The starting design is an 81-residue minibinder with three helices, and it rests its second and third helices, plus the loop between them, against strands and loops of the target, a WYL domain-containing protein from Hahellaceae. All the structures and binding outcomes here come from computational prediction, with nothing measured.

Target sequence: MAPIIQALKHAIDNRHLLQLKYHGGFRLVEPQVLGVFDGRHQLLSYQLAGFSESGDVPGWRRFDLSDASDLTVLPVTFDGPRPTRFDEPVGWDEVLAVVH

Starting design: QEEEEESEDEEEEFYRLRQEFENLAEELEELKEKGILSEEDADGLEELIKIFAGNPELSPEDIKGPIEFLKKEIKRRIAAQ

The two are predicted to dock like this:
Amino acid sequence: MAPIIQALKHAIDNRHLLQLKYHGGFRLVEPQVLGVFDGRHQLLSYQLAGFSESGDVPGWRRFDLSDASDLTVLPVTFDGPRPTRFDEPVGWDEVLAVVH
Amino acid sequence: QEEEEESEDEEEEFYRLRQEFENLAEELEELKEKGILSEEDADGLEELIKIFAGNPELSPEDIKGPIEFLKKEIKRRIAAQ
Repeated sequence: MAPIIQALKHAIDNRHLLQLKYHGGFRLVEPQVLGVFDGRHQLLSYQLAGFSESGDVPGWRRFDLSDASDLTVLPVTFDGPRPTRFDEPVGWDEVLAVVH
Repeated sequence: QEEEEESEDEEEEFYRLRQEFENLAEELEELKEKGILSEEDADGLEELIKIFAGNPELSPEDIKGPIEFLKKEIKRRIAAQ
């Protein structure tokens, strides 16, 4: 758990794209906020490509880290925070990283 | 019979999508040579192509999105020059 948290903090701090497997499919995302929400480590991301049950890609997705696997920090960067309907991380129990 | 035809169709789709990755990599090299994209941008996107194309766990469905993302991202980075 701690090594993956540190890798995600690094990815967010340095604006790296991320690939992960989640609920049966691989996804390409911009990791935007990492924290604890409702007692669970969660990653708020903007999904650029890949599987989505809702079919709304690209778009905002929240991932429970306990359901994520094959997390790969990619060597390509993105431009920074996206305009979001979130003004700030509100409702998080703890915010561990936020993209700037 | 249908199983084999379905398998062959999927294999052909996979080869077609891999060809798209190679075409994108060639495009990136041309854009770099012409100075339209910086060396950093072109090399970074080419490295991303290698990661997607070299991952045997990705199905054709998994790589269609990355291809479309790459096409859009190349255009976006050209416009940002």

From binder helix 2, E47, L48 and I51 lie along the target's L74, P75 and V76, while F52 meets target L28. The binder's E57, L58 and D62 gather around target F26. On helix 3, F69 sits against target L17, L28 and L48, and R77 hydrogen-bonds to the backbone of target T77. Each mutant is built on and compared with the working design, meaning the best one so far.

The first mutant combines F69L and R77A, changing both the ring on the three target leucines and the arginine that reaches target T77. Computed binding goes down, and the binder can no longer be placed with confidence. A smaller hydrophobe and a missing hydrogen bond could each contribute, but this pair doesn't separate them.

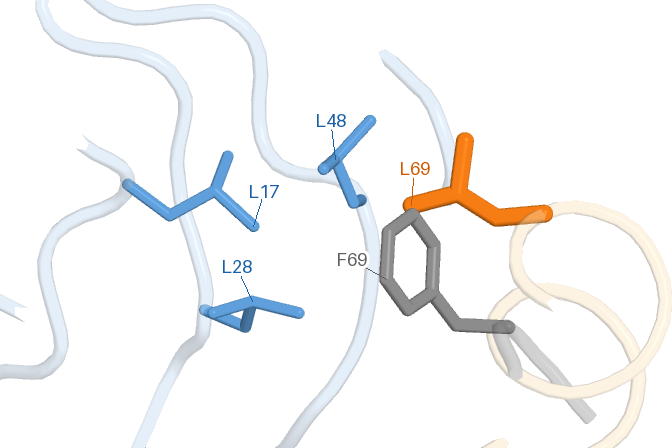
F69L beside target L17, L28 and L48, with the old side chain in gray, the new one in orange and target residues in blue. Throughout, dashed lines are the polar contacts of just the one model drawn; some don't hold up in repeat predictions, and the text doesn't count them.

F69Y, on its own, adds a hydroxyl to the ring lying on that leucine patch. It ranks about the same and isn't kept. Tyrosine touches the same leucines, which suggests that the ring does the work and the hydroxyl adds little.

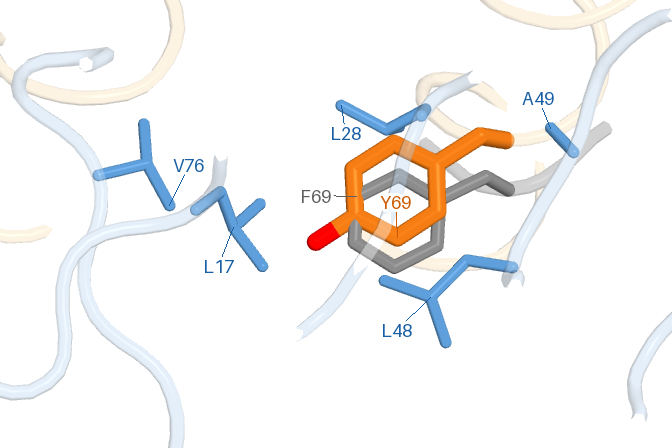
F69Y with target L17, L28, L48, A49 and V76.

Next, I51E replaces the isoleucine against target L74 and P75, and R77Q replaces the arginine bonded to target T77. The mutant ranks worse, with no dependable placement on the target. A carboxylate is probably a poor match for that nonpolar surface, and glutamine may be too short to reach the backbone. Either could be responsible.

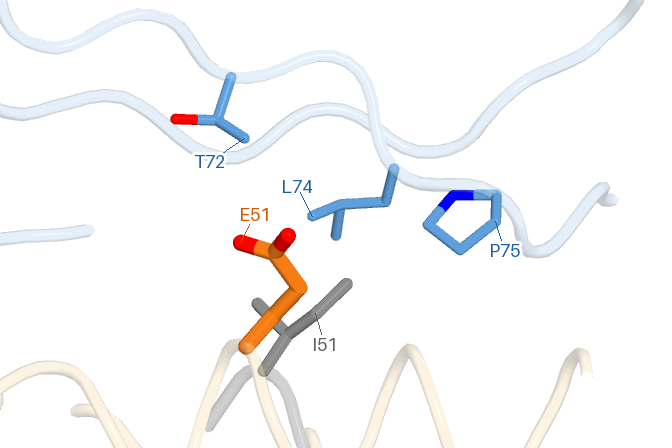
I51E near target T72, L74 and P75.

E12A in helix 1 and E61D in helix 3 alter two glutamates with no lasting target contact. Computed binding holds level, so the starting design stays. Neither new residue engages the target, and although binder L45 now touches target V76, that brings no evident benefit.

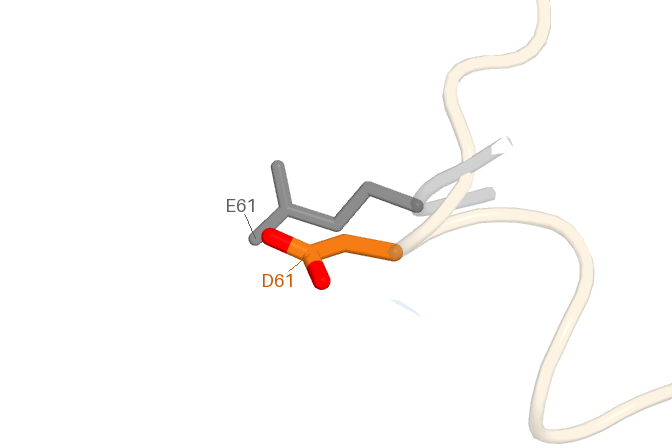
E61D, with no target residue near enough to draw.

R77M alone swaps out the arginine that hydrogen-bonds to target T77. Down goes computed binding, and the position of the binder becomes uncertain. Methionine is long but its side chain cannot donate a hydrogen bond, so arginine's charged, bond-donating tip seems to matter. Losing it may also explain part of the two earlier results involving R77.

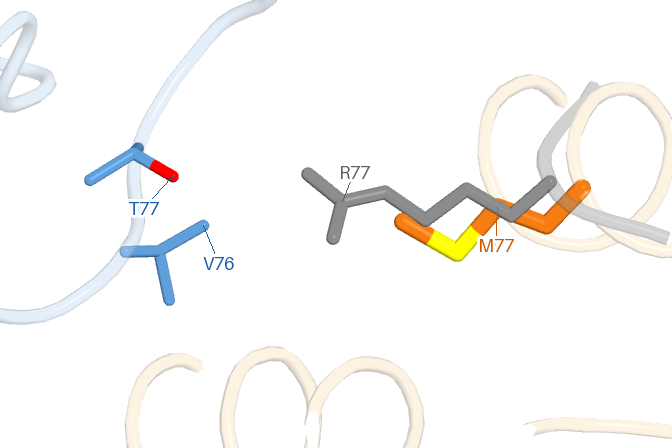
R77M laid onto the earlier design's pose, with target V76 and T77.

I63L and I78V are conservative swaps in helix 3, at positions that make no regular contact with the target. The ranking is essentially unchanged, and both are left behind. The replacements also stay off the interface, and the fold presumably tolerates them.

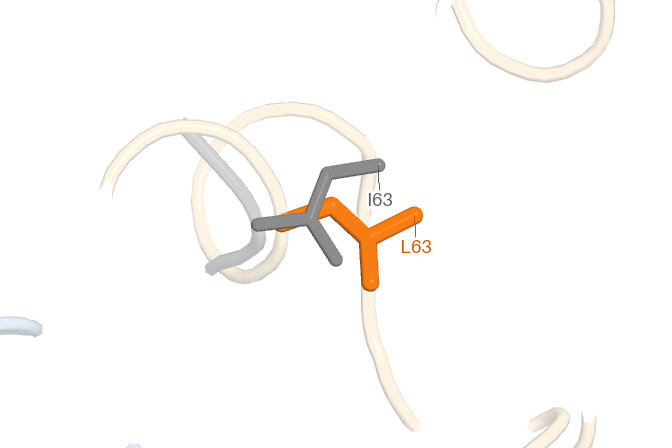
I63L, with no target residue in drawing range.

E2P changes a residue near the N-terminus that doesn't engage the target, and with it F69W changes the ring on target L17, L28 and L48. Computed binding goes up sharply, and this becomes the working design. W69 lies on the same leucines, P2 stays out of contact, and binder L45 picks up target V76. The likeliest explanation is that the broad indole covers the patch more fully than phenylalanine or tyrosine can, although no mutant separates it from E2P.

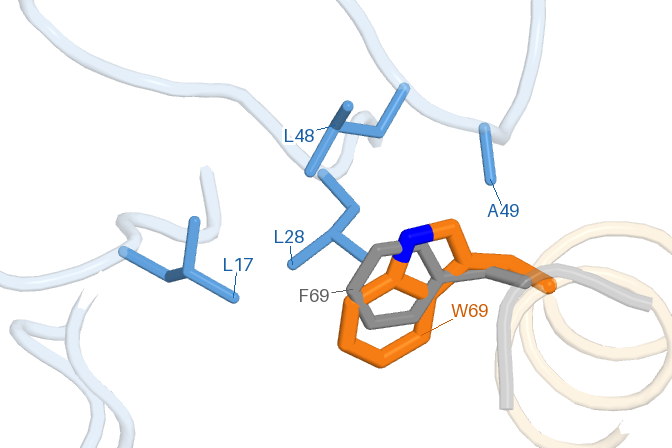
F69W against target L17, L28, L48 and A49.

On that background, A25V in helix 1 is paired with E61D, neither at a position that holds onto the target. This ranks worse and is dropped. The new residues make no steady contact either, so the interface doesn't explain it. Since E61D was tolerated in an earlier pair, suspicion falls on valine, whose branched side chain is less suited to a helix than alanine.

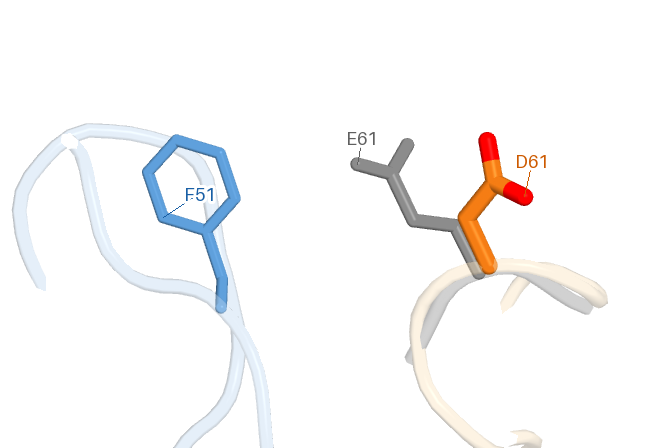
E61D with target F51.

D62F replaces an aspartate that, in the working design, both leans on target F26 and hydrogen-bonds to its backbone. Computed binding goes down steeply, and the prediction no longer settles on a reliable complex. Putting one aromatic ring beside another can look attractive, but phenylalanine gives up the hydrogen bond and may be too bulky for the space.

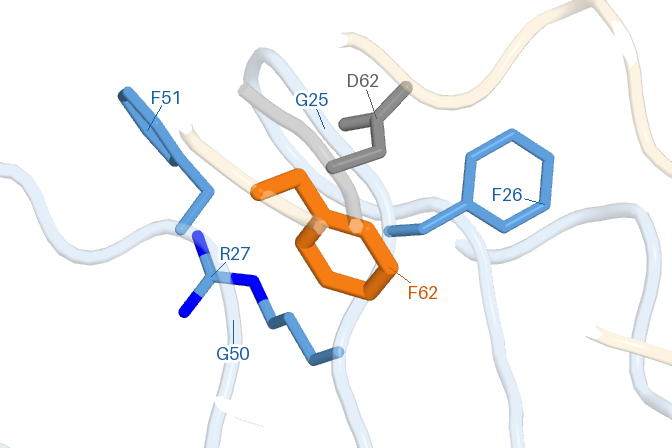
D62F among target G25, F26, R27, G50 and F51.

G44A adds a methyl group in helix 2, where glycine only grazes target P75 and V76. The mutant ranks better, and A44 joins the working design. Alanine now rests against target V76. It plausibly fills a small gap, and it may also steady the helix, since alanine favors helical structure much more than glycine does.

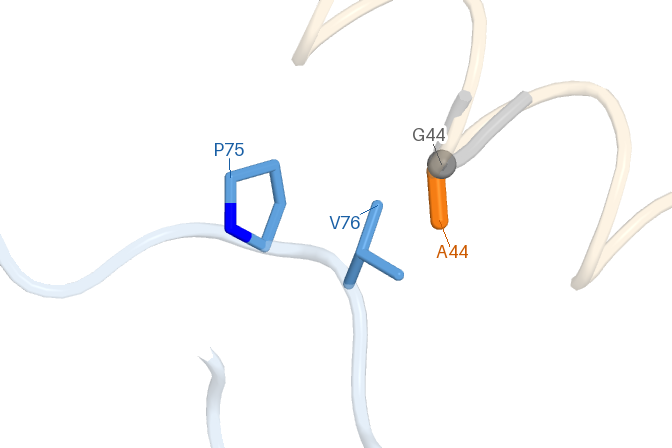
G44A next to target P75 and V76.

E57D shortens a loop glutamate that sits near the like-charged target D70, while P66V replaces a helix 3 proline touching target A49. Computed binding goes up, and both swaps are carried forward. D57 is still near D70, but now contacts target K21 and forms a salt bridge with it. V66 lies against target F26, and binder A44 loses its contact with target V76. The shorter acid may be better positioned for the lysine, and removing proline restores a backbone hydrogen bond donor to the helix. The credit can't be divided between them.

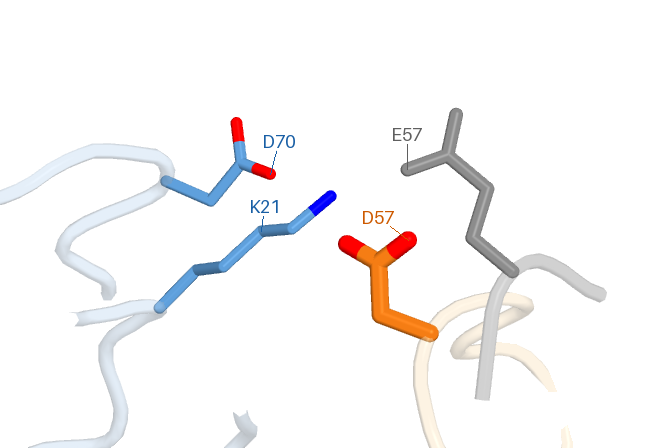
E57D with target K21 and D70.

K64R exchanges one positive residue for another at a helix 3 site with no persistent target contact. The ranking hardly moves, so lysine stays. Arginine finds no partner on the target either, which fits the lack of change.

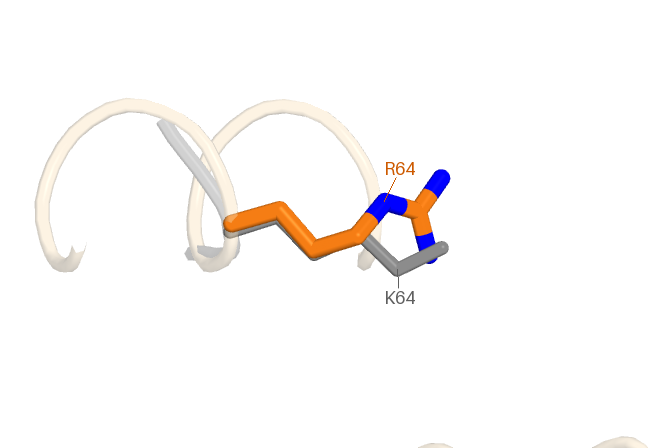
K64R, with no target residue close enough to show.

E47I replaces the glutamate resting on target P75, and G65F replaces a helix 3 glycine that just brushes target A49. Together they rank far worse. I47 only skims target P75 and V76, while F65 reaches target G50 and F51. Binder A44 gains target V76 and W69 gains target A49, but binder L45 leaves V76, and both the D57 salt bridge and the R77 hydrogen bond disappear. It looks as though the binder shifts, perhaps to accommodate the ring, and trades useful polar contacts for extra nonpolar ones.

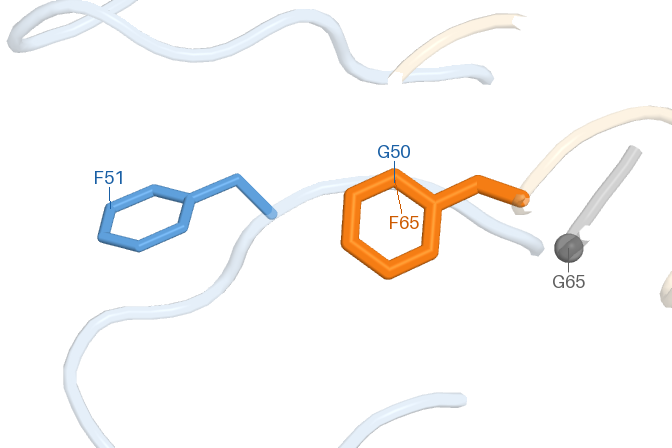
G65F beside target G50 and F51.

G65L changes only that glycine at the edge of target A49. Computed binding again goes down a long way. L65 meets target G50, and binder D57 loses both its packing and its salt bridge with target K21. Two different large residues at 65 now coincide with loss of that bridge, suggesting that this part of helix 3 needs to stay small for the binder to seat closely.

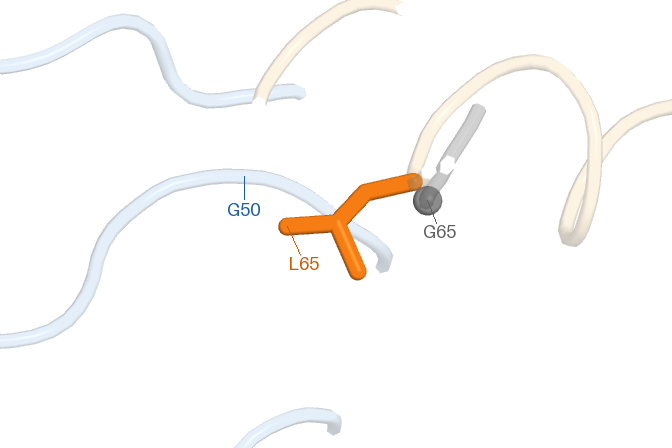
G65L beside target G50.

E4A and E13D change two helix 1 glutamates that have no stable contact with the target. The mutant comes out about even with the working design and isn't adopted. The new residues stay clear of the interface too, so there is probably little for them to affect.

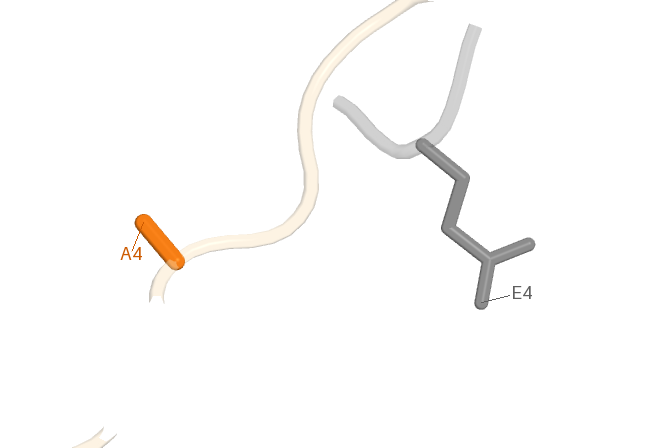
E4A with the old binder laid onto the new pose, and no target residue near enough to draw.

E5G alters another noncontacting position in helix 1, and I51M alters the isoleucine on target L74 and P75. There is no real change in computed binding, and the working design stands. G5 makes no contact, while M51 keeps both partners, so methionine seems an adequate hydrophobic substitute. Binder A44 regains target V76, and D57 loses its contact and salt bridge with target K21. That loss is tolerated here, so the bridge alone probably doesn't account for the large drops with bulky residues at 65.

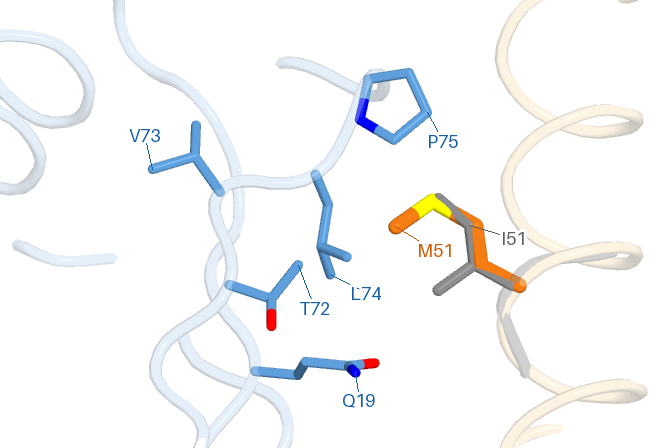
I51M with target Q19, T72, V73, L74 and P75.

L48A trims the binder leucine lying on target L74 and V76, and F52R replaces the ring lying on target F26 and L28. This mutant ranks far worse, and no trustworthy bound arrangement emerges. Removing nonpolar bulk while pushing a charge toward a hydrophobic surface probably undermines helix 2's fit, though the share of each swap is unknown.

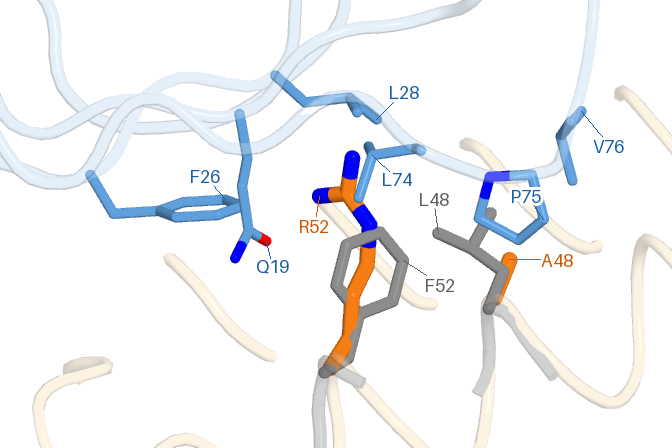
F52R and L48A laid onto the earlier design's pose, with target Q19, F26, L28, L74, P75 and V76.

The best design overall carries E2P, G44A, E57D, P66V and F69W. It ranks far better than the start, and its interface is predicted with confidence.

Final design: QPEEEESEDEEEEFYRLRQEFENLAEELEELKEKGILSEEDADALEELIKIFAGNPDLSPEDIKGVIEWLKKEIKRRIAAQ

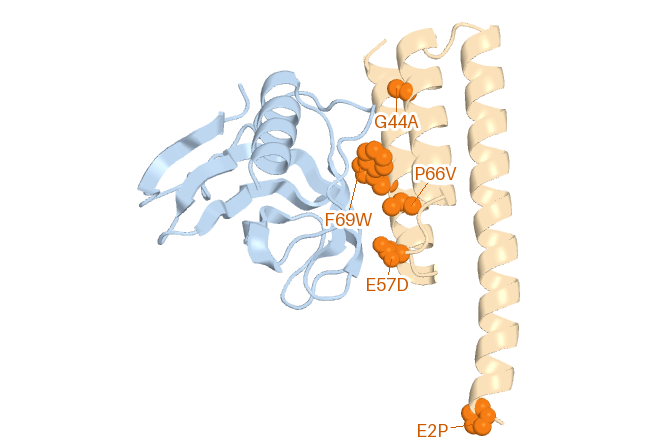
The whole final complex, with the target in pale blue, the binder in pale orange and side chains that differ from the start as orange spheres.

For this target, the predictions favor a broad hydrophobic face with a few polar anchors. Binder position 69 suits a large aromatic over target L17, L28 and L48, with tryptophan present in the best design. In helix 2, nonpolar L45, L48 and I51, along with E47, cover the target stretch from L74 to V76, and alanine is preferred to glycine at 44. Binder F52 spans target F26 and L28, and L58 and V66 add further packing around F26.

Among the polar positions, the predictions favor arginine at 77 for the backbone of target T77, aspartate at 62 beside target F26, and, less certainly, aspartate at 57 for target K21. Binder R76 also forms a salt bridge with target D79 in the final model, though it was never varied. Swaps away from the interface mostly make no difference. The things to avoid are bulky residues at 65, phenylalanine at 62 and loss of the arginine at 77, and, judging from paired swaps only, shrinking the hydrophobes at 48 and 69 or putting charge at 51 and 52.